# Minibinder variants against a YbaB/EbfC family protein

The target was a YbaB/EbfC family DNA-binding protein from Sphaerisporangium rubeum.

Target sequence: MMDFGDFAHIDAEKLLRGTQEQFARLEEVQRRTGALTGVASDGNALVTAEYTQEGLRDLRLDPAAMRLSAEDLADLIKQVIAASADDLRERAVALMSEVLGSPAEPAPHTTPLGQTTVRTYEEAMARLDTLRRRLDP

Starting binder: MSPRERRRAILKAAIERAMRLFDEQKRSIFRNNPNGDIPGLLLAPLTRILPKVVDELQPLVDQ

Predicted structure:
Amino acid sequence: MMDFGDFAHIDAEKLLRGTQEQFARLEEVQRRTGALTGVASDGNALVTAEYTQEGLRDLRLDPAAMRLSAEDLADLIKQVIAASADDLRERAVALMSEVLGSPAEPAPHTTPLGQTTVRTYEEAMARLDTLRRRLDP
Amino acid sequence: MSPRERRRAILKAAIERAMRLFDEQKRSIFRNNPNGDIPGLLLAPLTRILPKVVDELQPLVDQ
Repeated sequence: MMDFGDFAHIDAEKLLRGTQEQFARLEEVQRRTGALTGVASDGNALVTAEYTQEGLRDLRLDPAAMRLSAEDLADLIKQVIAASADDLRERAVALMSEVLGSPAEPAPHTTPLGQTTVRTYEEAMARLDTLRRRLDP
Repeated sequence: MSPRERRRAILKAAIERAMRLFDEQKRSIFRNNPNGDIPGLLLAPLTRILPKVVDELQPLVDQ
């Protein structure tokens, strides 16, 4: 009476429980990442930026920064904002490593929109959908 | 329902549930993290988990 169908049911349920446990850890990472702030200043503390997942949250200029030419100041501001965004990313990577364990890295540069990662996800989802369709009557 | 039909229905339901779990995770990531590199960073673990799920389901479907 027992056939491969019975084992398939048990294996599928175990796989789904394992996946859900991993997702609980990912949800913890998402929640804590939402509270992170990246912070950076230049070497002379003329510009300070705070960056969050919602974007640049604060930009502060010391009065001495106004001694720079407009061009030099604009360049410095861009540099400090970029550094604050990098700081946020580094903090998020560290958090992922803490919660998920060491294999969560090496977080190569994800382009601003993460398009390569999205495409990889969609290709794997399409593989899963193909399996689903093979089980149609 | 025959045993074979029951087995196929169970596997199909499990796959559909897996697809919903992954879709909800992806939606949650982009809803909660709309800016910068963070969505891609958070999505990367899913690109490692999902193929493993497919690889484990494949032999069950092939039977």

Nothing here was measured: all structures and effects on binding were computational predictions.

## 1. N32Q

Binding-wise, the N32Q variant was predicted to be unchanged. Asn32, in the loop between the binder's helices, only grazed the target's Gln30 and Gln53. Glutamine, one methylene longer, hydrogen-bonded to Gln30, but that bond may have been worth little more than one to water. The starting design remained the incumbent.

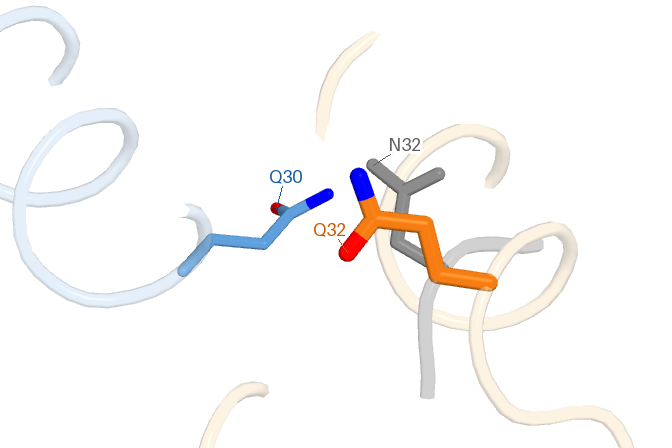
N32Q beside the target's Gln30, with the old side chain in gray, the new one in orange and target residues in blue. Only one of the repeated predictions is pictured each time, with dashes for its possible hydrogen bonds; the text goes by what most predictions agree on, which may be fewer bonds.

## 2. I49N

In the model, I49N appeared neutral for binding. Ile49, in the binder's second helix, lay against the target's Gln22, and asparagine traded that packing for a hydrogen bond to the same residue. Other contacts came and went, with the binder's Phe22 losing the target's Met125 and its Thr47 gaining a hydrogen bond to the backbone of the target's Thr117. The change was dropped.

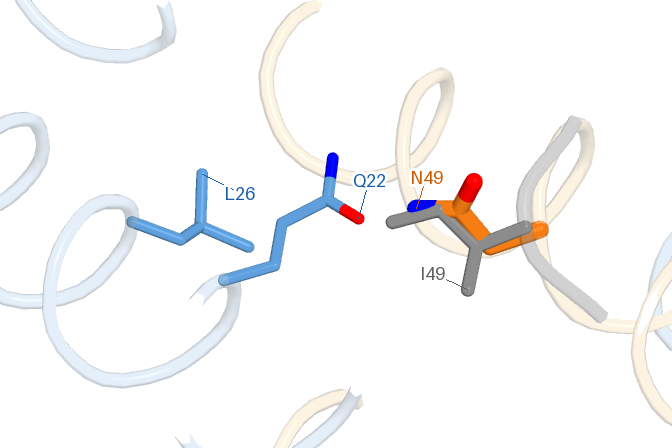
I49N with the target's Gln22 and Leu26.

## 3. N33V

With N33V introduced, the predicted affinity for the target held steady. The binder's loop residue Asn33 both touched and hydrogen-bonded to the target's Gln53, whereas valine kept only the packing. Elsewhere, the binder's Glu16 gained a salt bridge to the target's Arg132. The loop's hydrogen bond seemed dispensable, and the incumbent stayed.

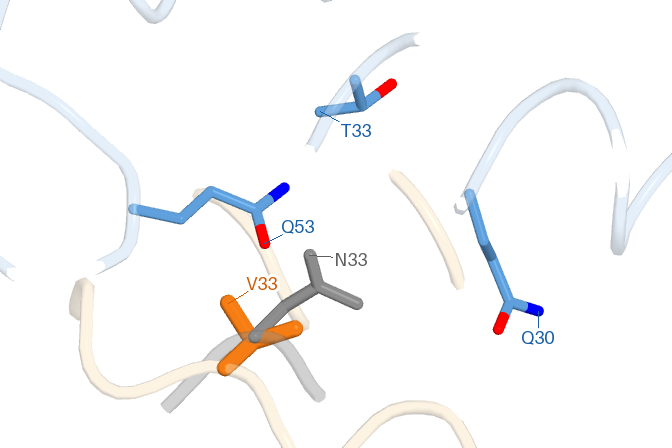
N33V with the target's Gln30, Thr33 and Gln53.

## 4. M19W

The M19W variant was predicted to be severely impaired in binding. Met19, in the binder's first helix, nestled against Met125, Leu128 and Asp129 on a target helix. Tryptophan lost Asp129, and distant contacts went too: binder Leu11 with target Ala8, binder Leu41 with target Met96, and the hydrogen bond from binder Ser28 to target Gln30. The rigid indole probably could not fit where flexible methionine had, disturbing the wider interface. The change was rejected.

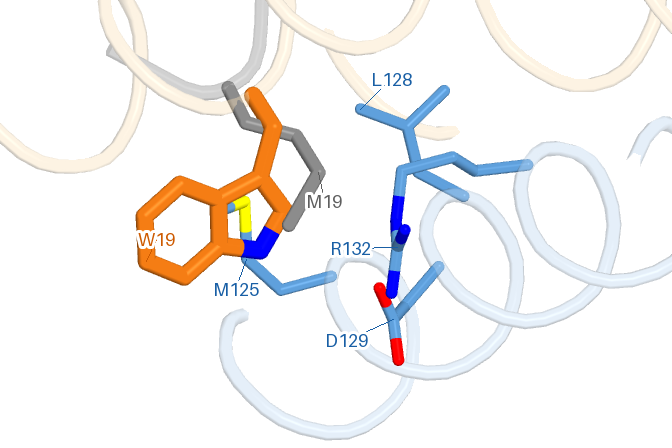
M19W with the target's Met125, Leu128, Asp129 and Arg132.

## 5. D37S

According to the prediction, D37S was neutral for binding. Asp37, early in the binder's second helix, only brushed the target's Arg89, and serine made no lasting contact with the target. The binder's Ile29 also lost its packing against the target's Gln30. The negative charge seemed to contribute little, and the incumbent stood.

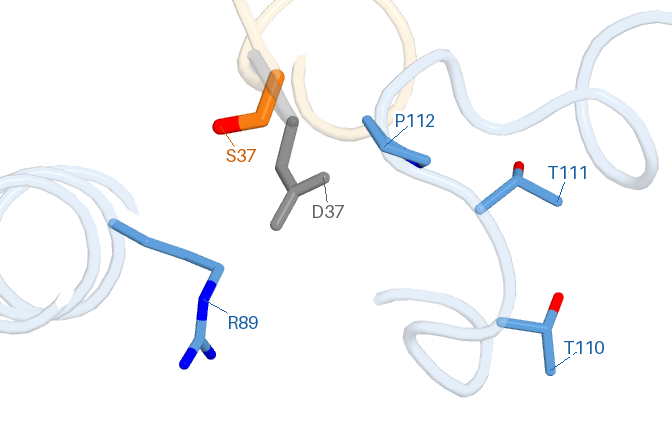
D37S with the target's Arg89, Thr110, Thr111 and Pro112.

## 6. N32V

With N32V in place, the computed affinity stayed level. Valine turned this binder loop position's faint contact with the target's Gln53 into proper packing, while the binder's Leu41 lost the target's Met96. A small nonpolar side chain did no better here than an amide and was not kept.

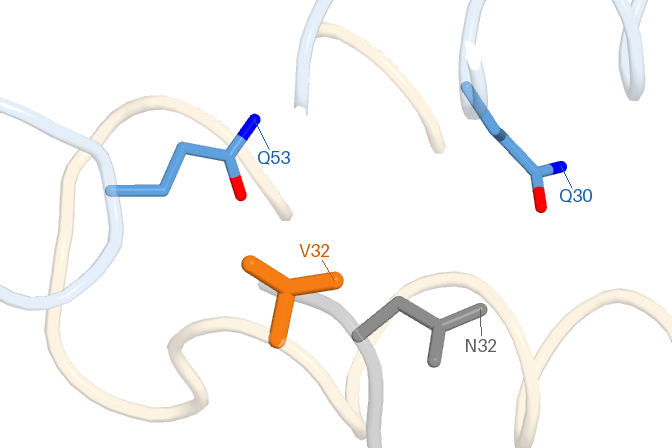
N32V with the target's Gln30 and Gln53.

## 7. N32H

For the N32H variant, modelled binding was unchanged. Asparagine had skimmed the target's Gln30 and Gln53, and histidine skimmed only Gln53. Amide, branched and aromatic side chains had now fared alike, suggesting that binder position 32 bore little load. Asparagine stayed.

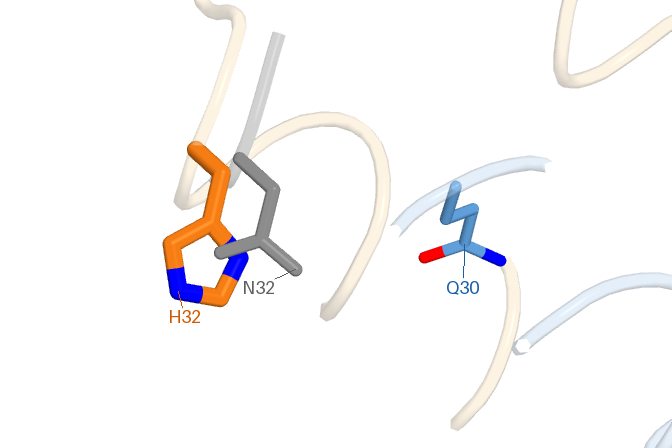
N32H with the target's Gln30.

## 8. Q58E

In the computation, Q58E appeared to leave binding as it was. Gln58, late in the binder's second helix, had only slight contact with the target's Leu131 and Arg134. Glutamate settled against Leu131 and formed a salt bridge with the target's Arg127. The binder's Asp55 already paired with that arginine in the incumbent, so another acid may have been redundant. The change was set aside.

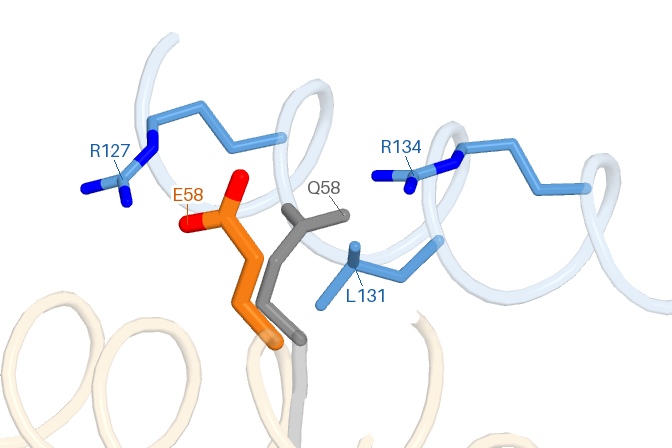
Q58E with the target's Arg127, Leu131 and Arg134.

## 9. D37A

With D37A introduced, the predicted affinity did not move. Alanine gave up the binder's marginal contact with the target's Arg89 and found no stable replacement. Like serine, it suggested that shrinking this side chain and removing its charge neither cost nor gained much. The incumbent was retained.

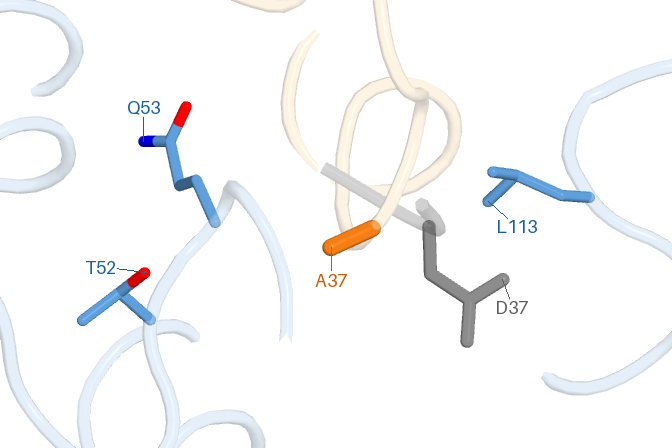
D37A with the target's Thr52, Gln53 and Leu113, the old binder laid onto the new pose.

## 10. P51Q

Binding-wise, the P51Q variant was predicted to be improved. Pro51, midway along the binder's second helix, rested on the target's Ala124, while glutamine only grazed Thr120 and Ala124. The binder's Arg7, Leu11 and Phe22 also lost packing against the target's Gly5, Ala8 and Tyr121, respectively.

The contacts therefore did not explain the gain. Proline lacks the backbone NH needed for helical hydrogen bonding, so replacing it may have let the helix adopt a more favorable shape. This variant became the incumbent.

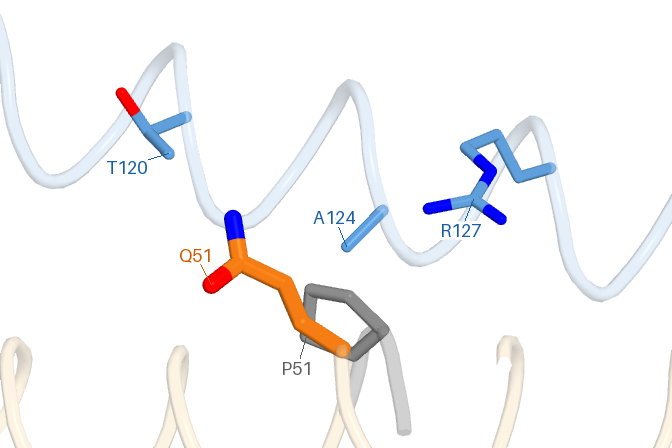
P51Q with the target's Thr120, Ala124 and Arg127.

## 11. V54I

In the model, V54I appeared neutral for binding. Val54, in the binder's second helix, sat against the target's Arg127 and Leu128, and isoleucine's extra carbon reached Ala124 as well. The binder's Glu16 also gained a salt bridge to the target's Arg132. Valine apparently filled the site well enough, and it stayed.

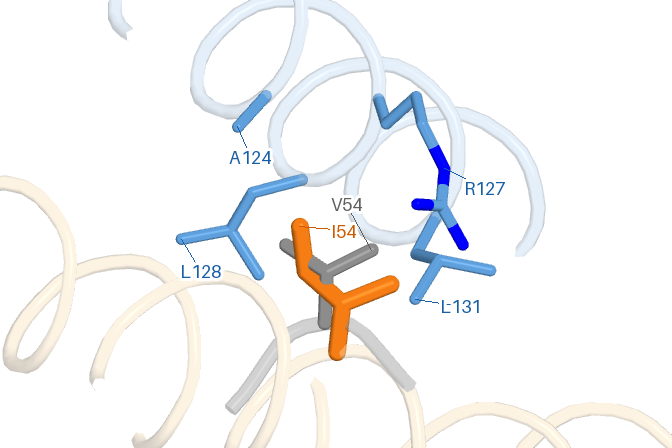
V54I with the target's Ala124, Arg127, Leu128 and Leu131.

## 12. L60Y

With L60Y introduced, the expected affinity held steady. In the incumbent, Leu60, near the binder's C-terminus, hardly reached the target's Asp11. Tyrosine hydrogen-bonded to Asp11 and leaned on the target's Phe7, while the binder's Arg7 picked up the target's Phe4. These contacts near the chain ends may have been too mobile to matter, and the change was not adopted.

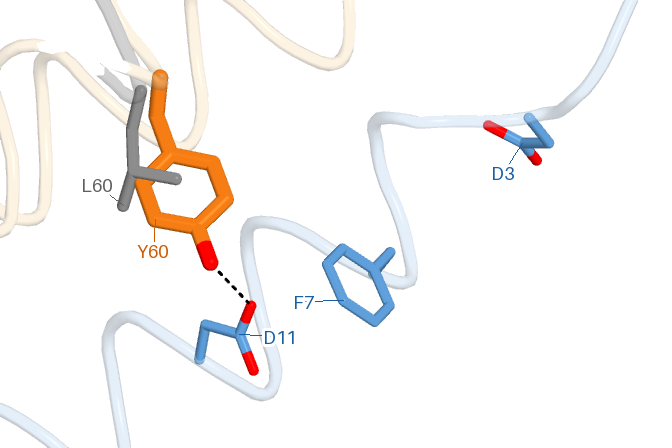
L60Y with the target's Asp3, Phe7 and Asp11.

## 13. L46F

The L46F variant was unchanged in predicted binding. At this position in the binder's second helix, leucine and phenylalanine both met the target's Phe23, Leu26 and Tyr121. The binder's Phe22 lost its backbone hydrogen bond to Tyr121 and its Leu43 lost contact with that tyrosine, while its Arg6 gained a salt bridge to the target's Asp3. The hydrophobic patch seemed to accept the ring at some cost to neighboring contacts. Leucine was kept.

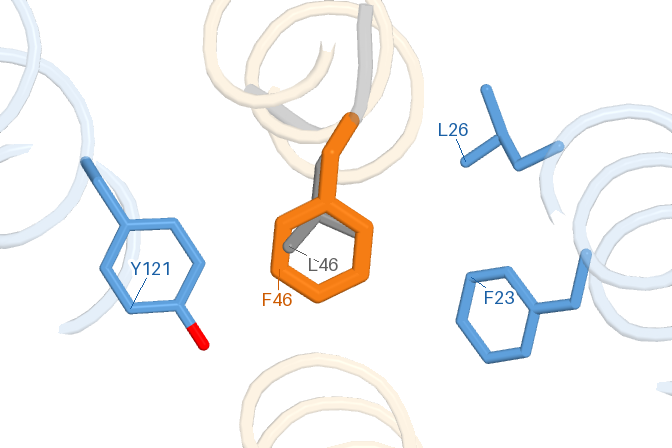
L46F with the target's Phe23, Leu26 and Tyr121.

## 14. D37I

According to the prediction, D37I boosted binding. In the incumbent, the binder's Asp37 formed a salt bridge with the target's Arg89 and touched its His109. Isoleucine instead packed against the target's strand residue Tyr51 and helical Ala85 and Arg89. The binder's Ile38 gained the target's Thr33 and its Leu11 regained the target's Ala8, although its Asn33 and Pro45 lost packing against the target's Gln53 and Met96.

Serine and alanine had been neutral here, albeit before P51Q, so the gain probably came from covering nonpolar surface that small side chains could not reach. This variant, carrying P51Q and D37I, became the incumbent.

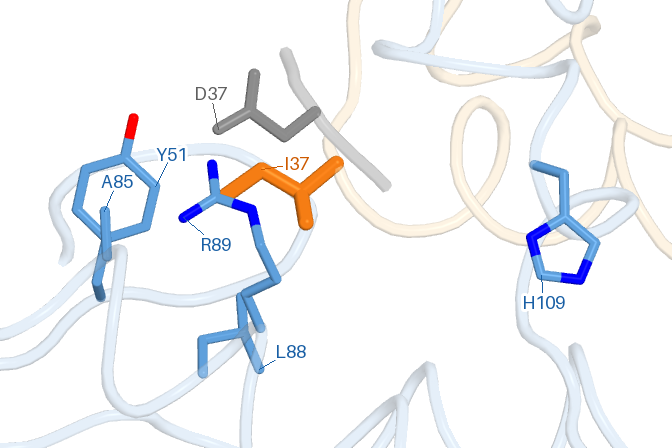
D37I with the target's Tyr51, Ala85, Leu88, Arg89 and His109.

## 15. D55E

With D55E in place, the modelled affinity stayed level. Asp55, in the binder's second helix, formed a salt bridge with the target's Arg127, but the longer glutamate held no consistent target contact. The binder's Gln25 also lost its hydrogen bond to the target's Glu27. Neither interaction seemed essential, and the incumbent stood.

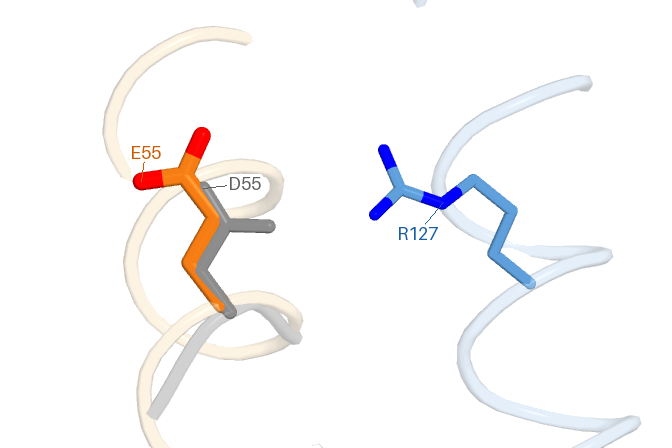
D55E with the target's Arg127.

## 16. V54I

Retried on the incumbent that now included D37I, the V54I variant was again predicted to be unchanged in binding. Isoleucine once more added the target's Ala124 to valine's contacts with Arg127 and Leu128, this time as the binder's Asp55 lost its salt bridge to Arg127. The extra bulk seemed merely tolerated, and valine remained.

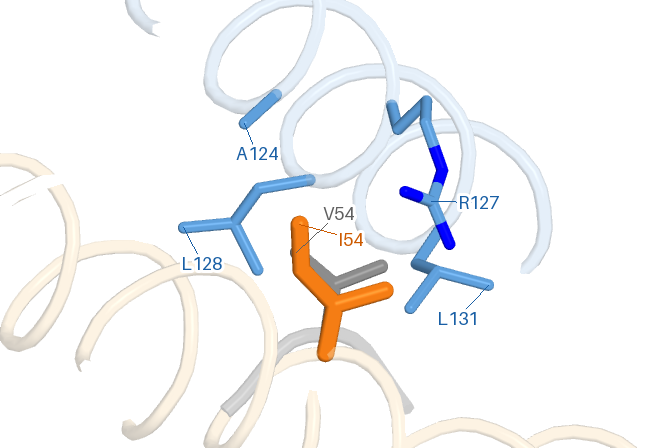
V54I with the target's Ala124, Arg127, Leu128 and Leu131.

## The final design

The best design carried P51Q and D37I. It was predicted to bind better than the starting design, and its interface was modelled with confidence.

Final binder: MSPRERRRAILKAAIERAMRLFDEQKRSIFRNNPNGIIPGLLLAPLTRILQKVVDELQPLVDQ

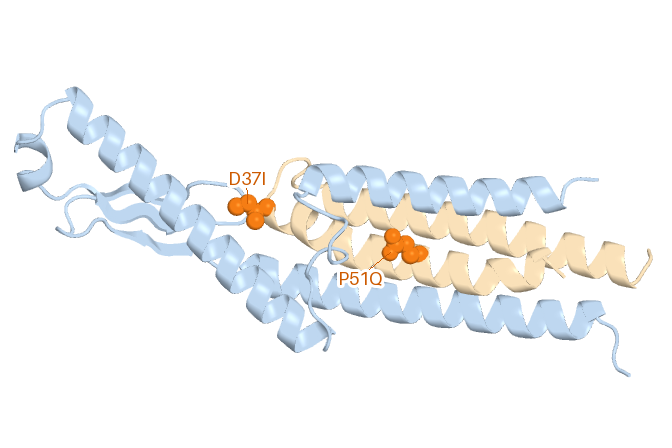
The whole final complex, with the target in pale blue, the binder in pale orange and the side chains that differ from the start as orange spheres.

## What the target wanted

The predictions favored a broad hydrophobic face spanning both binder helices. The binder's Ile15, Met19, Leu50, Val54 and Val61 lined the target helix bearing Met125, Leu128, Leu131 and Leu135. Its Phe22, Leu43 and Leu46 gathered around the target's Phe23 and Tyr121, while its Leu41 and Leu42 met the target's Met96. Most of these were never varied, so their role was inferred from contacts.

The modelled gains came from a branched hydrophobic side chain at binder position 37, facing the target's Tyr51, Ala85 and Arg89, and from helix-compatible glutamine instead of proline at binder position 51. The clearest thing to avoid was tryptophan at binder position 19, where slender methionine was strongly favored.

Binder positions 46 and 54 accepted somewhat larger hydrophobic residues without predicted benefit, and positions 32, 33 and 49 accepted polar or nonpolar ones. The binder's Lys12, Asp55 and Asp62 paired with the target's Asp136, Arg127 and Arg134, but variants that added a hydrogen bond or salt bridge at the changed position brought no predicted gain.